Designing a minibinder against a DUF86 protein

The target is a DUF86 domain-containing protein from Bacteroidota. Its binding site spans helices and loops, where hydrophobic and aromatic side chains lie among polar and charged ones.

Target sequence: MSKSHIVYLQHILQECCYVTSVVTDSLPMYQFLSDETLKRAVTRSLEIIGEATKKIPADVKYEWNDISWKQMAGMRDKLIHDYMGVNYLIVWDVAKNIIPVLIPQIEAIIDKEKENRINR

Starting binder, 67 residues: MSKQDRKTKRALSRFDKALAKVPKSGKPATKRQKRRIRRLAKRAAKLLRKGGDDDTAELVLQAAREV

This is the structural model for those sequences.
């Protein structure tokens, strides 16, 4: 539809790729939890992903319903404990187990939207 | 903050402090450090489950096993 939702998808993809570049398969959770700079940076990337997700049009989200858009948009609320502030254990779980699955899904949406623009 | 939440926060803080003592220079944690971290993780996980947070409880146990 509009060019602006492709830009938000590209921002989401950029943050996902950063997260996987720093939360690698070989990085153990205890090293992540002990790294104050890394865990704050990853938390910020997950926040950016959540905010950009809120700007994706509903018709795009409906078309690509294999993605849990509601959980992505609610990312900030999922990461906050009442008594601990940021729950970095959940930040780790999202970064390790959710973000890598999301990358090829977001790439597919971007590719489809670009094909539609070229064929018009 | 409830008394249960204060107990949980304290248990997680003790776990975090024990993790911070593991060397980052590539040396492995000692057997005593691993044993202490795992005991603290079990305590924190018990309190987290009592408070209904099973997801965080499983993650804290996983973090301890990886040390």

The binder's first helix lies against target Tyr83, Met84, Tyr30 and Leu33, while its third meets target Met29, Asn87, Leu89, Ile90 and Asp93. Every structure and every effect on binding here is computed, not measured. Each step makes replacements in the running best, which at first is the starting binder.

1. What happens with L48Y and E66A together? Binder Leu48, in helix 2, only grazes target Tyr83, while Glu66, in helix 3, hydrogen-bonds to the backbone of target Met29.

Prediction: Binding is essentially unchanged, so the starting binder stays. Tyr48 rests against target Met84, Ala66 gives up the hydrogen bond and just brushes target Tyr30, and binder Gln62 loses its contact with target Met29. A gain at one position may offset a loss at the other.

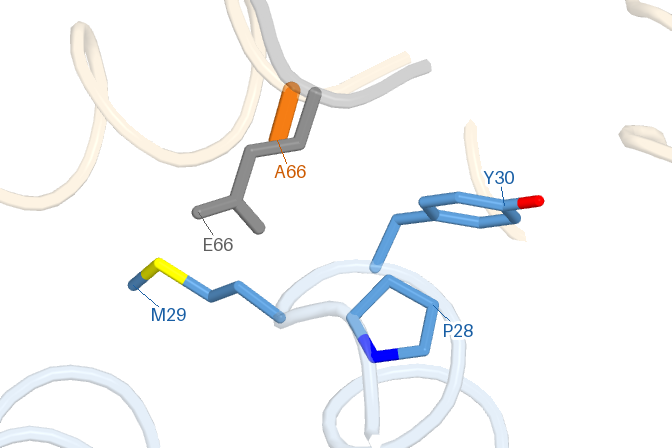
E66A beside target Pro28, Met29 and Tyr30, with the old side chain gray, the new one orange and target residues blue. Only one of the repeated predictions is pictured each time, with dashes for its possible hydrogen bonds; the text goes by what most predictions agree on, which may be fewer bonds.

2. How does helix 3 respond to T56Q and L59Y? Binder Thr56 hydrogen-bonds to target Asn87 and touches Leu89, and binder Leu59 sits against target Leu89, Ile90 and Asp93.

Prediction: Binding is greatly reduced, and the variant cannot be placed reliably on the target. A longer glutamine may misplace the hydrogen bond, or tyrosine may crowd a patch that suits leucine, but the pair does not separate these possibilities.

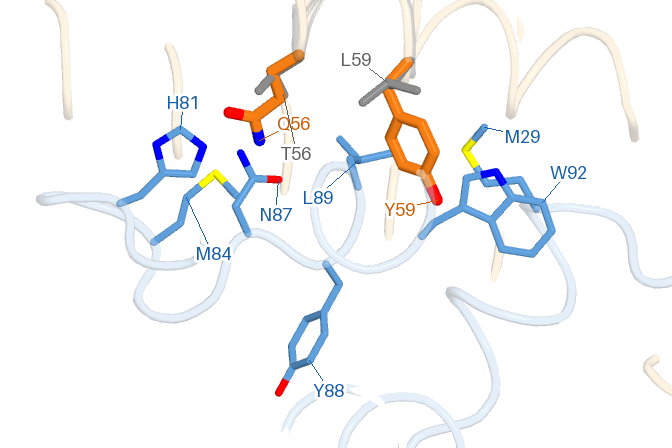
L59Y and T56Q overlaid on the earlier pose, with target residues including Met29, Asn87 and Leu89.

3. What about methionine at two loop positions, D53M and V67M? Binder Asp53 lightly touches target His81 and Asn87, and the binder's terminal Val67 leans on target Tyr30.

Prediction: The pair is predicted to diminish binding sharply, leaving no dependable model of the complex. A greasy side chain may suit the polar neighbours of position 53 poorly, though the replacement at 67 could also contribute.

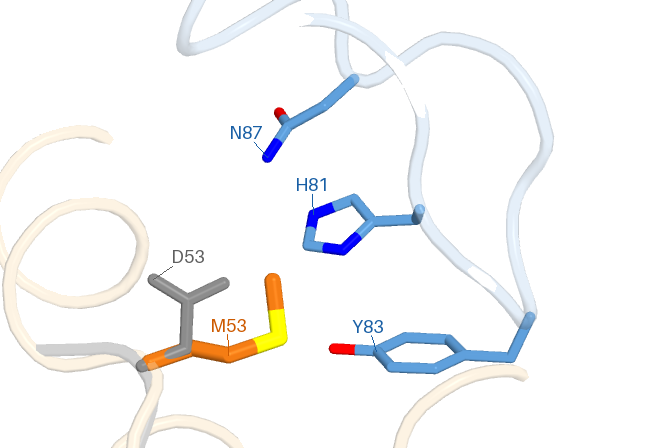
D53M overlaid on the earlier pose, near target His81, Tyr83 and Asn87.

4. And D53N alone? The same binder aspartate, at the edge of target His81 and Asn87, becomes a neutral amide of nearly the same shape.

Prediction: Binding is again greatly reduced, and the binder's position is uncertain. Since size hardly changes, the negative charge or hydrogen-bonding pattern of aspartate probably matters more than its faint contacts suggest. That would also fit the methionine result.

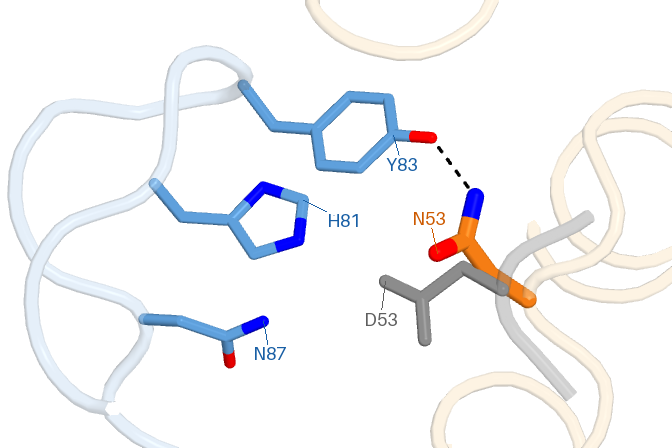
D53N with target His81, Tyr83 and Asn87.

5. What follows from K9Y with L59A? Binder Lys9, in helix 1, skims target Tyr83, while binder Leu59 covers target Leu89, Ile90 and Asp93.

Prediction: A large reduction in binding is expected, with no trustworthy bound arrangement. Alanine removes most of the hydrocarbon that leucine lays on the target, which is a plausible cause, although Tyr9 cannot be excluded.

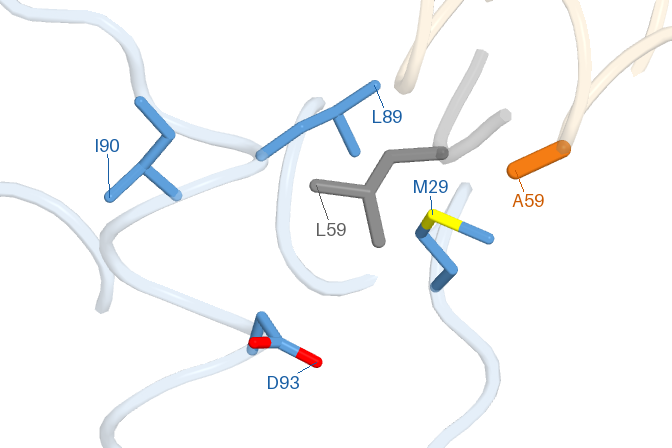
L59A facing target Met29, Leu89, Ile90 and Asp93.

6. What does E66D do by itself? Binder Glu66, which hydrogen-bonds to the backbone of target Met29, keeps its charge and becomes one carbon shorter.

Prediction: In the starting binder, this is predicted to diminish binding greatly, and no clear docking emerges. Shorter reach is a tempting explanation, but the variant in step 1 loses that hydrogen bond at no net cost, so the contacts do not fully explain it.

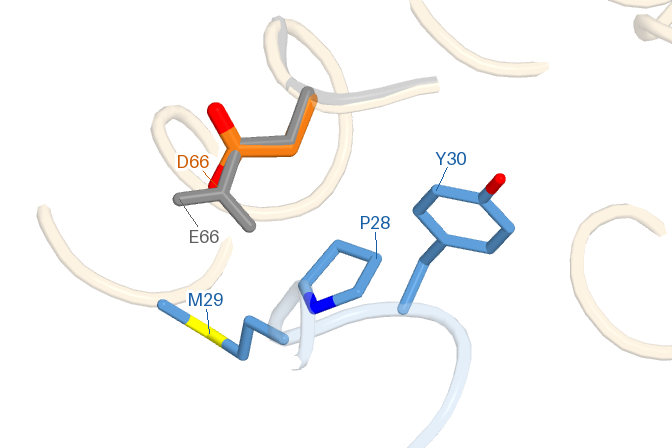
E66D overlaid on the earlier pose, beside target Pro28, Met29 and Tyr30.

7. Where do K24L and V60Y lead? Binder Lys24, in a loop, has glancing contact with target Ser34 and Asp35, and Val60, in helix 3, rests on target Leu89.

Prediction: Binding is much reduced, and the complex cannot be modelled with confidence. Leucine may forfeit an attraction to the acidic target Asp35, or tyrosine may be too large for the space that valine fills.

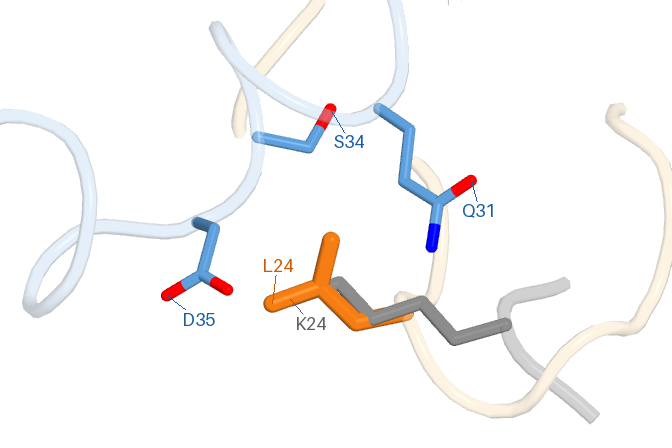
K24L near target Gln31, Ser34 and Asp35.

8. What is the effect of A63R? Binder Ala63, in helix 3, sets its methyl group against target Met29.

Prediction: Binding is reduced, so the starting binder remains the running best. The new contacts are too uncertain to describe, but a long, charged side chain is probably a poor match for a close hydrophobic contact.

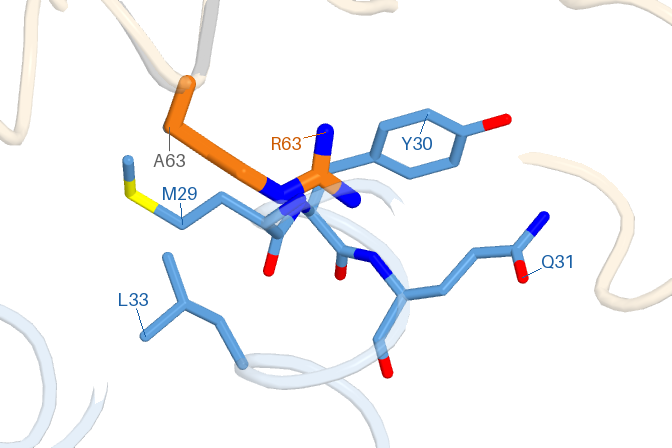
A63R overlaid on the earlier pose, with target Met29, Tyr30, Gln31 and Leu33.

9. What if two charges in helix 3 are reversed, with D55K and E58K? Binder Asp55 only brushes target Ile90, and binder Glu58 has no lasting contact with the target.

Prediction: Binding is improved, and both replacements enter the running best. Lys55 lies against target Ile90 and forms a salt bridge with target Asp93, while binder Lys9 now settles on target Tyr83. Lysine seems suited to position 55 because it offers a hydrocarbon stem to the isoleucine and a positive tip to the aspartate. Lys58 makes no steady contact, but could contribute through overall charge.

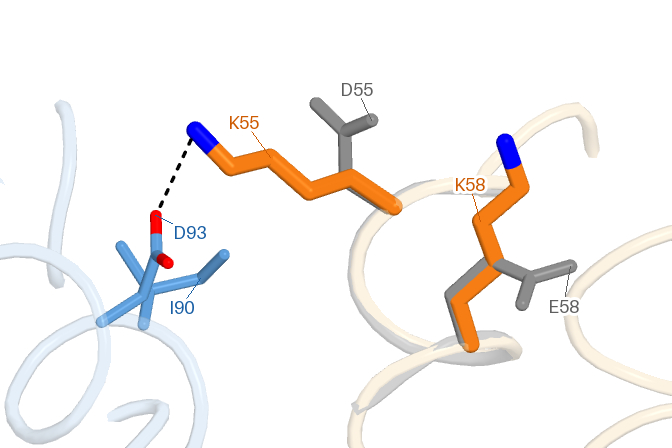
D55K and E58K with target Ile90 and Asp93.

10. How do two tyrosines, K24Y and K55Y, compare with the lysines? In the running best, binder Lys24 has a backbone hydrogen bond with target Gln31, and binder Lys55 touches target Ile90 and pairs with Asp93.

Prediction: Binding is strongly reduced, and the lysines stay. Tyr24 touches and hydrogen-bonds to target Asp35, while Tyr55 contacts target Ile90 and Asp93, hydrogen-bonding to the latter. However, the salt bridge and the bond to Gln31 are gone, and binder Thr56 no longer rests on target Leu89. The new contacts apparently do not repay these losses.

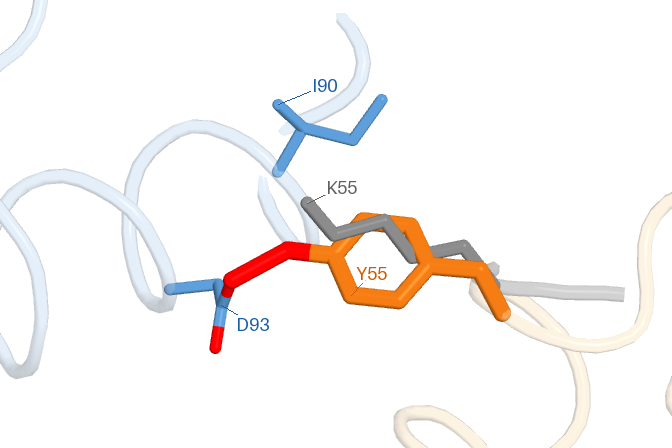
K55Y with target Ile90 and Asp93.

11. What comes of K9R together with Q62F? Binder Lys9 lies on target Tyr83, and Gln62, in helix 3, lies on target Met29.

Prediction: These replacements are predicted to diminish binding severely, with no reliable placement of the binder. Arginine preserves the charge at 9, so the rigid ring at 62 is the more natural suspect, though neither is tested alone.

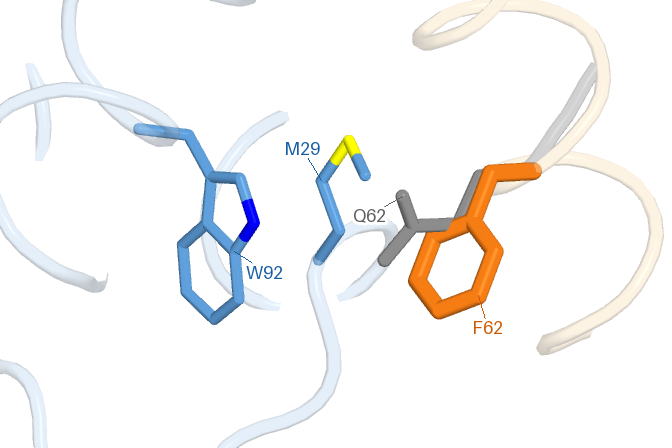
Q62F overlaid on the earlier pose, near target Met29 and Trp92.

12. What does an aromatic ring do at position 63, with A63W? Binder Ala63 still sits against target Met29.

Prediction: Binding is greatly reduced, and the bound geometry is unresolved. Both charged arginine and largely hydrophobic tryptophan fare poorly here, which suggests that the constraint is space.

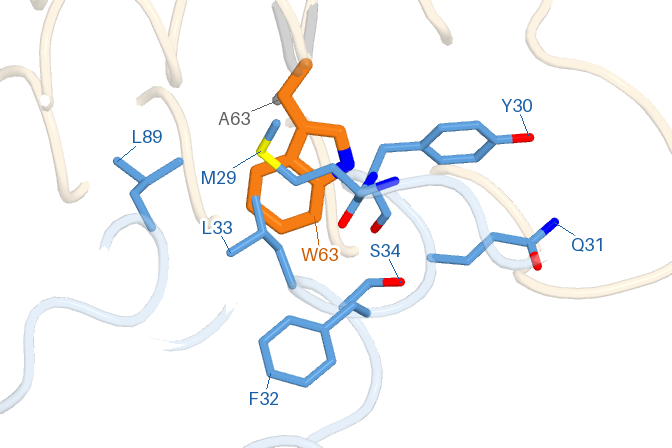
A63W overlaid on the earlier pose, among target residues including Met29, Tyr30, Leu33 and Leu89.

13. How does the running best take L12I with E66D? Binder Leu12, in helix 1, contacts target Met84. Binder Glu66 hydrogen-bonds to the backbone of target Met29 and rests against both Met29 and Tyr30.

Prediction: The pair is predicted to boost binding, and both replacements are carried forward. Ile12 keeps the contact with target Met84, while Asp66 loses the hydrogen bond and only grazes target Met29 and Tyr30. These contacts do not explain the gain. The contrast with step 6 suggests that the effect of E66D depends on context, here Ile12 and the lysines at 55 and 58.

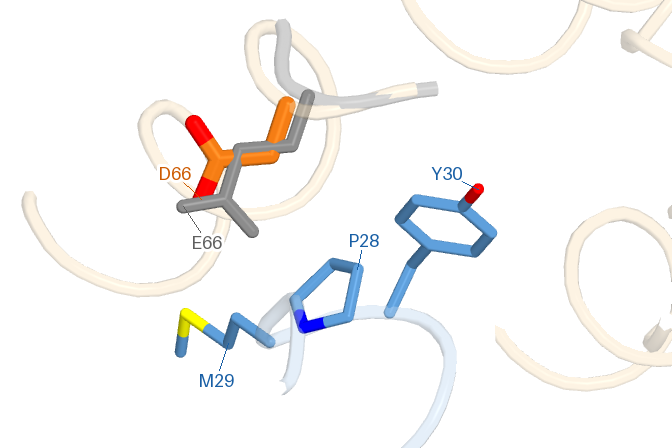
E66D beside target Pro28, Met29 and Tyr30.

14. What about L48F on its own? From helix 2, binder Leu48 makes only slight contact with target Tyr83 and Met84.

Prediction: Binding is improved, and Phe48 joins the running best. Its ring settles on target Met84, although binder Ile12 loses its packing there and binder Thr56 loses its packing on target Leu89. Aromatic rings often pair well with methionine, which probably explains the gain. Tyr48 reaches the same residue in step 1, where its hydroxyl or the accompanying E66A may mask a benefit.

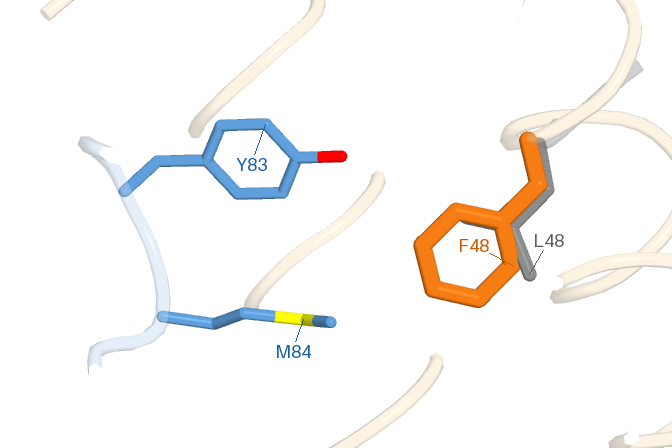
L48F with target Tyr83 and Met84.

15. What results from Q62W alone? Binder Gln62 holds its flexible side chain against target Met29.

Prediction: Binding is sharply reduced, and no convincing complex forms in the model, so glutamine stays. This time the effect belongs to position 62. Together with step 11, it suggests that bulky rings fit poorly there.

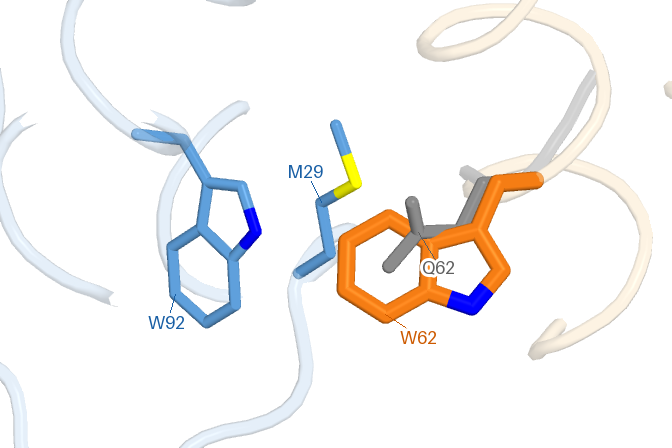
Q62W overlaid on the earlier pose, near target Met29 and Trp92.

16. How do D5L and A63E fare together? Binder Asp5, in helix 1, lies against target Tyr83, and binder Ala63 against target Met29.

Prediction: They are predicted to diminish binding greatly, leaving the binder's placement in doubt, and neither is kept. Glutamate is another larger side chain at 63, consistent with crowding, but losing Asp5 may also matter.

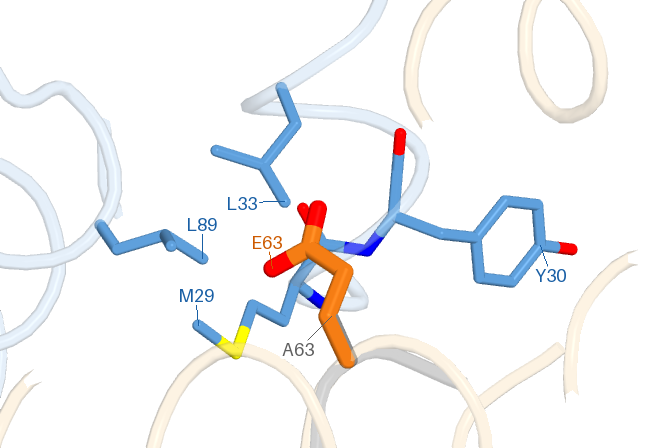
A63E overlaid on the earlier pose, with target Met29, Tyr30, Leu33 and Leu89.

The best design overall comes from step 14 and carries L12I, L48F, D55K, E58K and E66D. Its predicted binding is greatly improved over the start, and its interface is modelled with confidence.

Final binder sequence: MSKQDRKTKRAISRFDKALAKVPKSGKPATKRQKRRIRRLAKRAAKLFRKGGDDKTAKLVLQAARDV

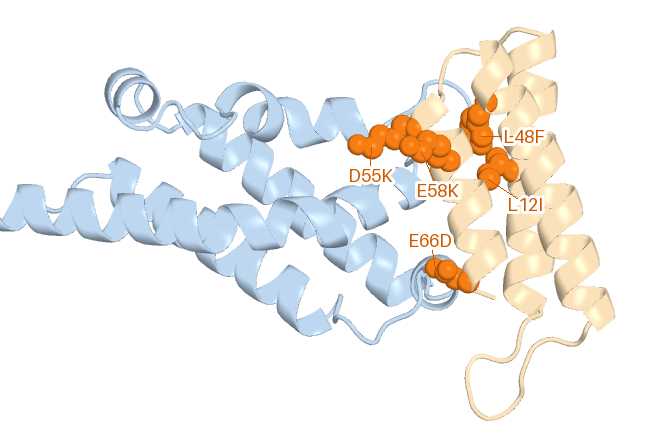
The whole final complex, with the target pale blue, the binder pale orange and side chains that differ from the start as orange spheres.

What, then, does this target want from a binder? The predictions favor phenylalanine at binder position 48, against target Met84. They also favor lysine at 55, introduced together with Lys58, which reaches target Ile90 and Asp93 despite the like charge of target Lys78 nearby.

The favored design keeps aliphatic Leu59 and Val60 on the patch around target Leu89, and Leu19, Val22 and Val67 around target Tyr30. Binder Met1, Asp5, Thr8 and Lys9 gather on target Tyr83. Hydrogen bonds link binder Asp53 to target His81, Thr56 to target Asn87 and, through the backbone, Lys24 to target Gln31. Beside target Met29, the predictions prefer a small alanine at 63 and a flexible glutamine at 62.

They disfavor large side chains at 63, aromatic rings at 62 and the loss of aspartate at 53. Less certainly, because the replacements come in pairs, they also disfavor tyrosine at 55, 59 or 60 and alanine at 59. Position 66 has no fixed preference and is best judged alongside the rest of the binder.